Q: The target is bacterial ribosome hibernation promoting factor: MVQSRVVNLNITFRNTESTEAIKTYAQEKISNCLKKYIHHDVEVYLVLLIEKNRHIADISFHVDGADFTCKEESENLYASIDKLVSALGNQMRKHKEKLTSHHAQR

The starting binder is a nanobody, numbered sequentially: QVQLQESGGGLVQAGGSLRLSCTVSGRIGDYDAMGWFRQAAGKGREFVAAMLWKEGFTYHTDSVKGRFTISKDSAKNTMYLQMNSLKPEDTAVYYCAHENDSNGNFKPEDYGNWGQGTQVTVSS

A: All structures and binding outcomes here are computed predictions, not measurements.

Q: What does E55R/N105Y do to the nanobody?

A: The mutant ranks higher and becomes the parent. In CDR3, N105 only grazes target T19, whereas tyrosine lies against E17 and T19 and hydrogen-bonds to T16 and the E17 backbone. In CDR2, E55 forms a salt bridge with target K29 but sits near the like-charged D82. Arginine loses the bridge and removes that repulsion, just brushing Y25 and D82. Binder F57 also gains contact with target A21 and Y78. Either mutation could account for the gain.

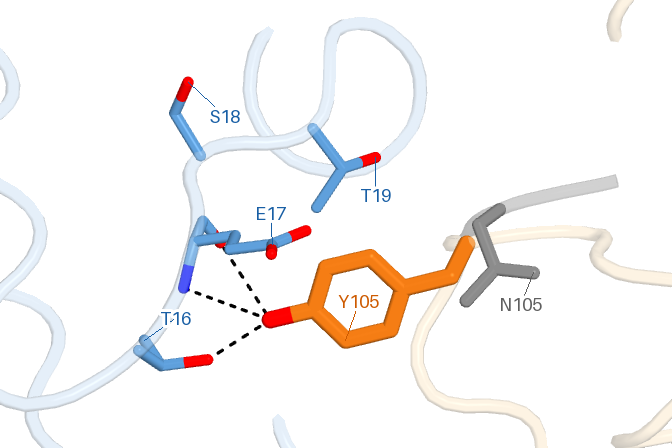
N105Y beside target T16, E17, S18 and T19, with the old side chain gray, the new one orange and the target blue. Dashes in these pictures mark polar contacts in a single prediction; some don't hold up in repeat predictions, and the text doesn't count them.

Q: How about F57L/Y105T/F106L?

A: It ranks far lower, with no reliable docking. In the parent, CDR2's F57 covers target A21, T24, Y25 and Y78, Y105 lines the T16–T19 loop, and CDR3's F106 rests on A21. Removing these rings together probably sacrifices too much packing surface.

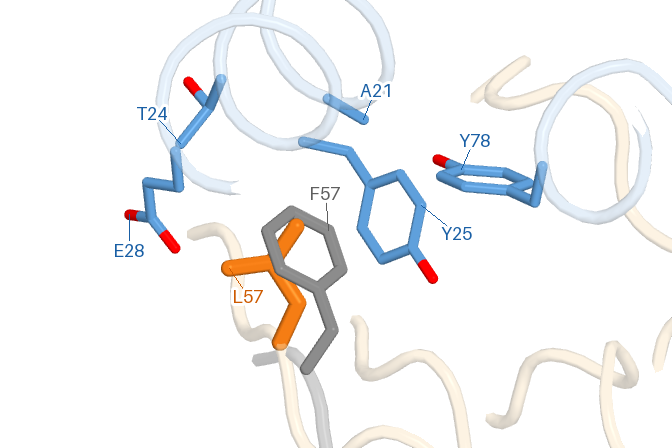
F57L with target A21, T24, Y25, E28 and Y78.

Q: And Y105T paired with D101L?

A: Predicted affinity is about the same, and the parent stays. Threonine keeps only the contact with target T19, and binder G104 loses its backbone hydrogen bond to that residue. In CDR3, L101 trades a backbone bond to target N76 for packing against E75. The mutations may offset each other, but Y105 appears replaceable in this setting.

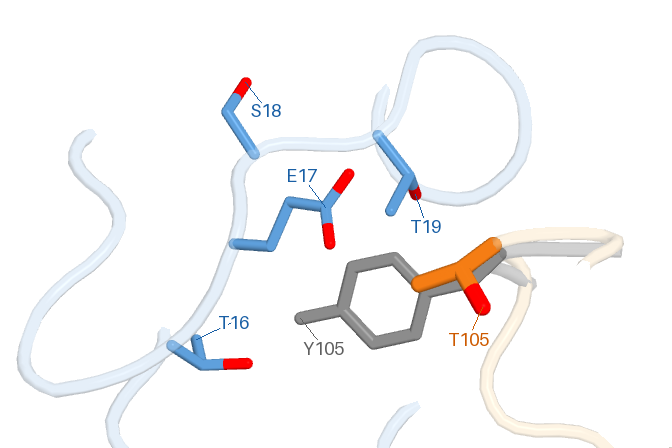
Y105T with target T16, E17, S18 and T19.

Q: What happens with L52I/F106Y?

A: It is predicted to impair binding severely, leaving no dependable binding mode. The parent's L52, in CDR2, nestles against target Y25 and Y78, while F106 meets A21. Isoleucine branches closer to the backbone and tyrosine adds a polar hydroxyl, so either might disturb a close nonpolar fit.

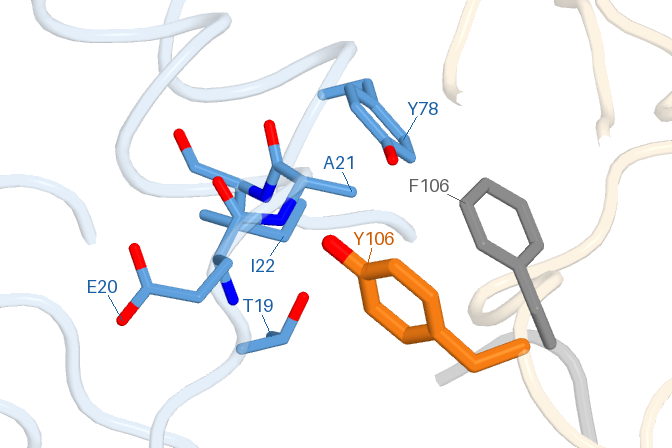
F106Y laid onto the parent's pose, with target T19, E20, A21, I22 and Y78.

Q: How does R55K/Y59T fare?

A: It underperforms badly in silico. Lysine makes a salt bridge with target D82, which arginine only skims. However, CDR2's Y59 lies against target E20 and A21, and threonine makes no lasting contact. Binder F57 also slips off target Y78. The lost packing seems to outweigh the new charge pair.

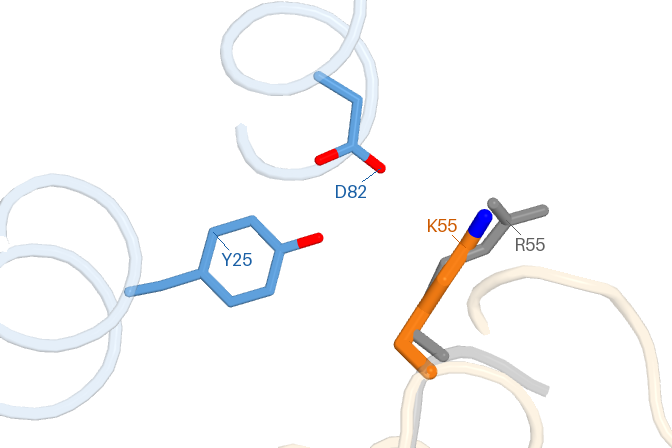
R55K with target Y25 and D82.

Q: What about D101E/Y105W?

A: This mutant ranks lower. Tryptophan still covers target E17 and T19, but without tyrosine's hydrogen bonds to T16 and E17. The longer E101 loses the backbone bond to target N76 and hardly reaches it. Both mutations give up polar contacts, which may explain the drop.

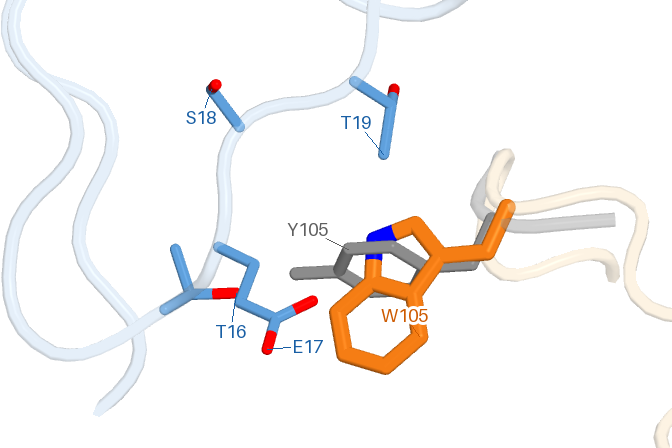
Y105W with target T16, E17, S18 and T19.

Q: Further along CDR3, what does K107R/Y111F do?

A: It outperforms the parent in silico and replaces it. The contacts do not explain why. K107's salt bridge with target E17 disappears, neither R107 nor either ring at 111 consistently touches the target, and binder D101 loses its backbone bond to target N76. An effect on the loop's own shape is possible.

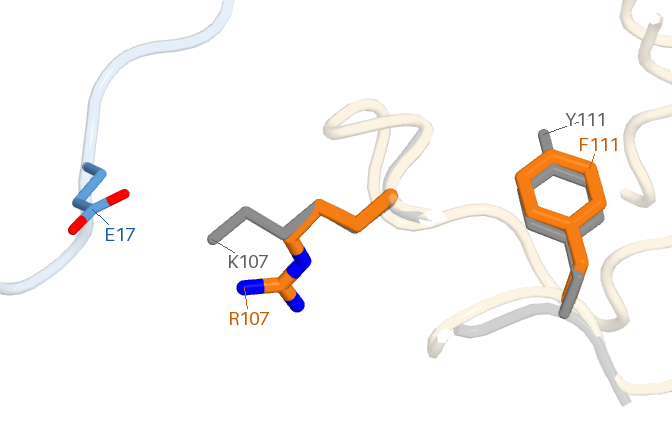
K107R and Y111F with target E17.

Q: And M34I/D101S/S102A?

A: It is predicted to improve binding and is carried forward. In CDR3, S101 hydrogen-bonds to target N76, which D101 now only grazes in the parent, and it removes a negative charge near target E75. A102 keeps serine's backbone bond to N76 and adds packing against Y78, a good partner for a methyl group. Position 34, in CDR1, has no persistent target contact with either residue. The individual contributions cannot be separated.

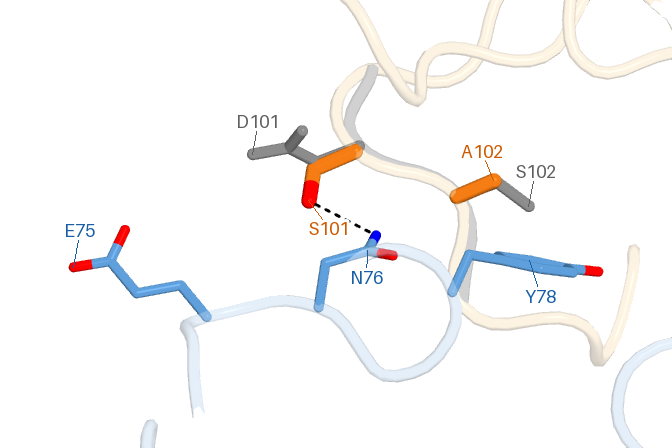
S102A and D101S with target E75, N76 and Y78.

Q: What comes of Y31S/F57L/Y105S?

A: Predicted affinity is far lower, and the placement is uncertain. The parent's Y31, in CDR1, spans target N76, Y78, A79 and D82 and hydrogen-bonds to D82. Serine keeps a hydroxyl but lacks that reach. With the F57 and Y105 rings also gone, packing is probably lost across the site.

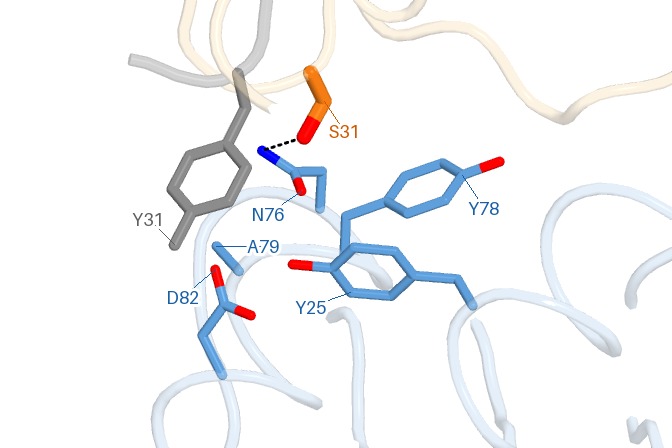
Y31S with target Y25, N76, Y78, A79 and D82.

Q: How does L52W/N103T compare?

A: It ranks much lower. Tryptophan keeps target Y78 but loses Y25. In CDR3, T103 gains a backbone hydrogen bond to Y78, where asparagine only brushes T19, I22 and Y78. Elsewhere, binder Y31 loses its packing with target N76, F57 loses Y78, and G104 loses its bond to T19. The bulky tryptophan may be displacing its neighbors.

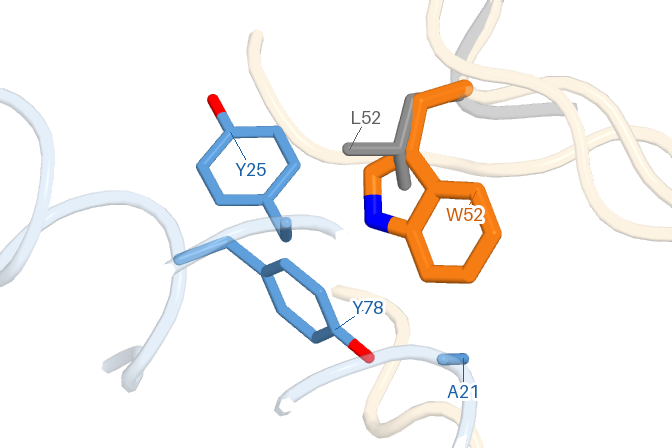
L52W with target A21, Y25 and Y78.

Q: What about F57H/N103L?

A: It is expected to hurt binding. Histidine retains target Y25 but gives up A21, T24 and Y78, while L103 only skims target T19 and I22. A smaller, more polar ring seems a poor substitute for phenylalanine on this largely nonpolar patch.

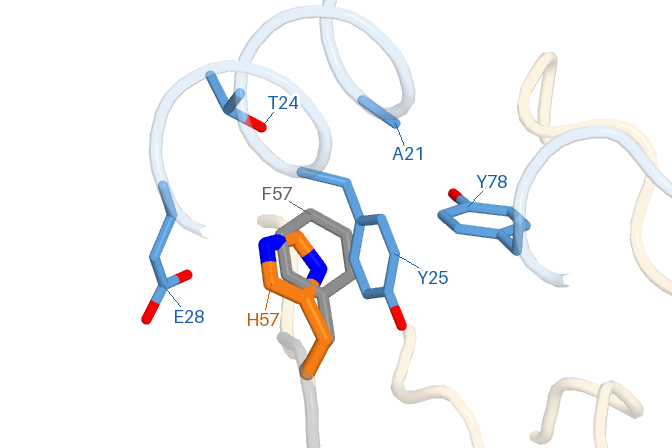
F57H with target A21, T24, Y25, E28 and Y78.

Q: The target has acidic residues here, so what does Y59R/S101K do?

A: The mutant ranks far below the parent. K101 forms a salt bridge with target E75 but loses serine's hydrogen bond to N76. R59 keeps target A21, yet loses tyrosine's contact with E20 instead of pairing with it. Exposed charge pairs compete with water and may not repay the contacts they replace.

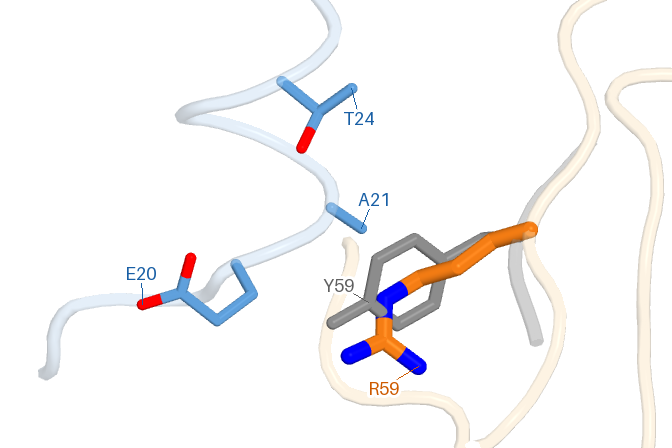
Y59R with target E20, A21 and T24.

Q: And Y31G/L52V/R55Y?

A: It is expected to hurt greatly, and no trustworthy complex emerges. Glycine removes the side chain that reaches target D82, and valine shortens the one between Y25 and Y78. A tyrosine at 55, where arginine makes only glancing contact, apparently cannot compensate.

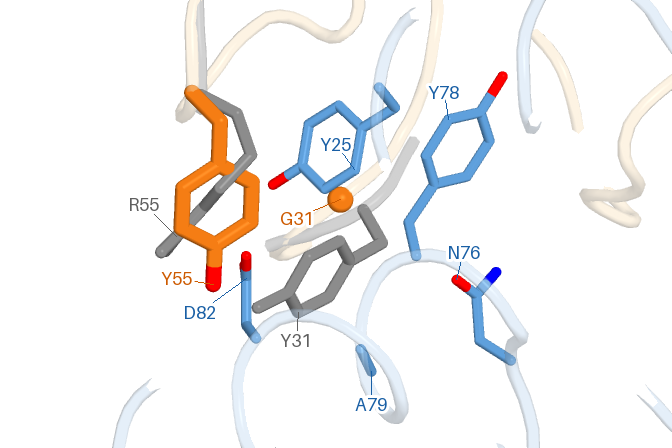
Y31G and R55Y laid onto the parent's pose, with target Y25, N76, Y78, A79 and D82.

Q: What does Y31A/L52M/Y59G do?

A: It underperforms by a wide margin in silico, without a convincing docked position. Alanine and glycine remove the rings that cover target N76, Y78, A79 and D82 on one side and E20 and A21 on the other. Methionine keeps 52 hydrophobic, but its own effect is hidden by the other mutations.

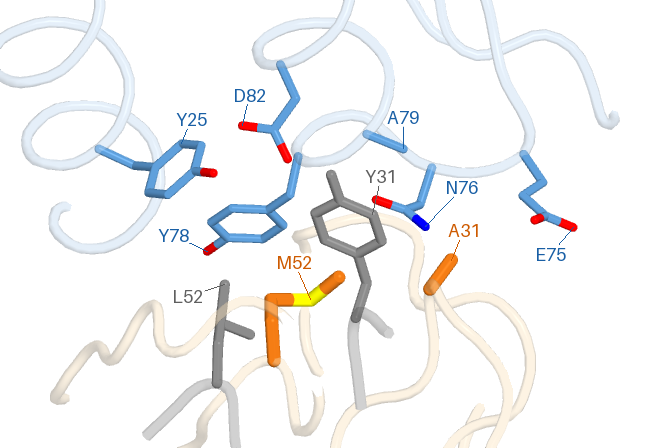
Y31A and L52M with target Y25, E75, N76, Y78, A79 and D82.

Q: How about Y31R/A102F?

A: Predicted affinity is much lower, and the orientation is unresolved. Arginine could in principle pair with target D82, but may not reproduce tyrosine's packing against Y78 and A79. Phenylalanine may also crowd the spot where A102 meets target N76 and Y78.

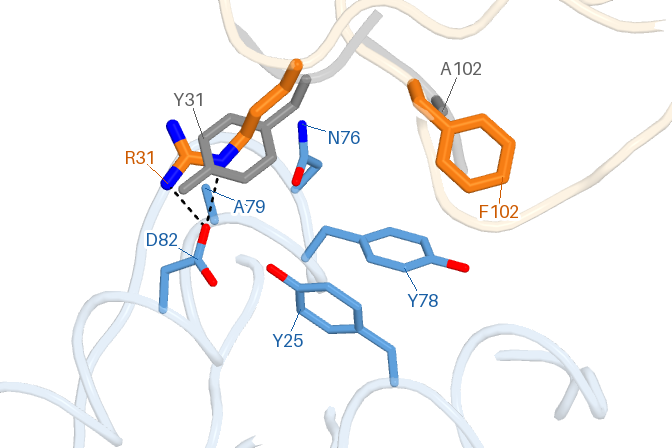
Y31R and A102F with target Y25, N76, Y78, A79 and D82.

Q: What happens with L52T/Y105W?

A: It is predicted to impair binding sharply. The small, polar T52 loses both target Y25 and Y78. W105 again covers target E17 and T19 without the hydrogen bonds. Y105W came with a milder drop earlier, which points toward L52T, although the parent and accompanying mutation differ.

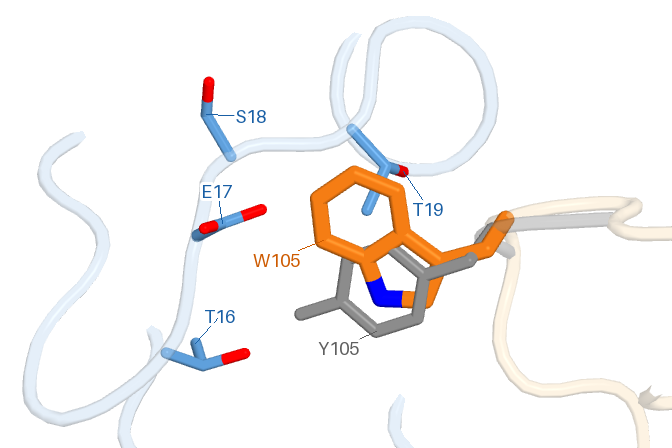
Y105W with target T16, E17, S18 and T19.

Q: And L52Y/S101Y?

A: It ranks far lower, with no credible arrangement on the target. One large ring replaces the leucine against target Y25 and Y78, and another replaces the serine bonded to N76. Crowding at either position is plausible.

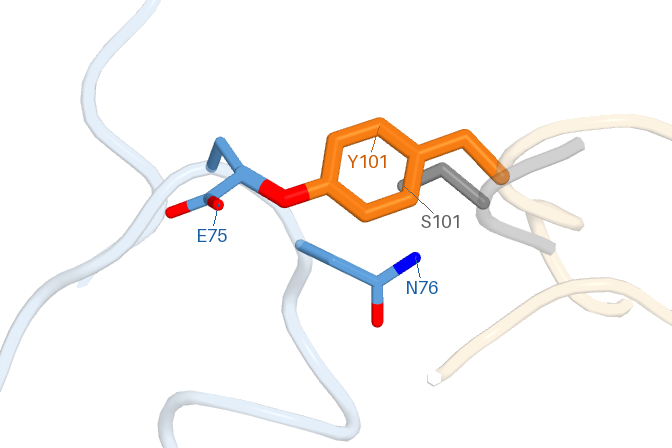
S101Y with target E75 and N76.

Q: Which design is best overall?

A: The one carrying M34I/E55R/D101S/S102A/N105Y/K107R/Y111F ranks far higher than the start and has a confidently predicted interface: QVQLQESGGGLVQAGGSLRLSCTVSGRIGDYDAIGWFRQAAGKGREFVAAMLWKRGFTYHTDSVKGRFTISKDSAKNTMYLQMNSLKPEDTAVYYCAHENSANGYFRPEDFGNWGQGTQVTVSS

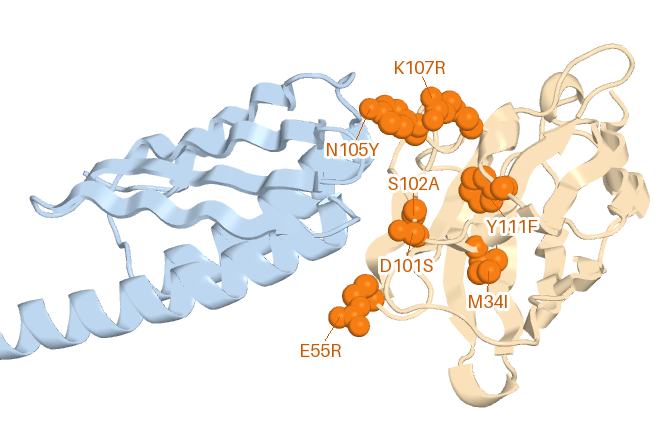
The whole final complex, with the target pale blue, the binder pale orange and side chains that differ from the start as orange spheres.

Q: What does this target want from a binder?

A: The predictions favor close hydrophobic and aromatic packing on the helical surface around target A21, Y25 and Y78. That means keeping binder Y31 for its ring and its hydrogen bond to D82, L52 against Y25 and Y78, F57 across the patch, and Y59 and F106 over A21. Every mutant altering one of these ranks lower, though always alongside other mutations.

Along the target's loops, they favor a small hydrogen-bonding serine at binder 101 and alanine at 102 beside N76, with G104's backbone bonded to T19. Tyrosine at 105 suits the T16–T19 loop, though threonine is tolerated in one combination. The best design also has arginine in place of an acid at 55, near target D82.

The predictions argue against shrinking the central rings, changing leucine's size or shape at 52, putting large rings at 101 or 102, and giving up packing or hydrogen bonds to gain a salt bridge.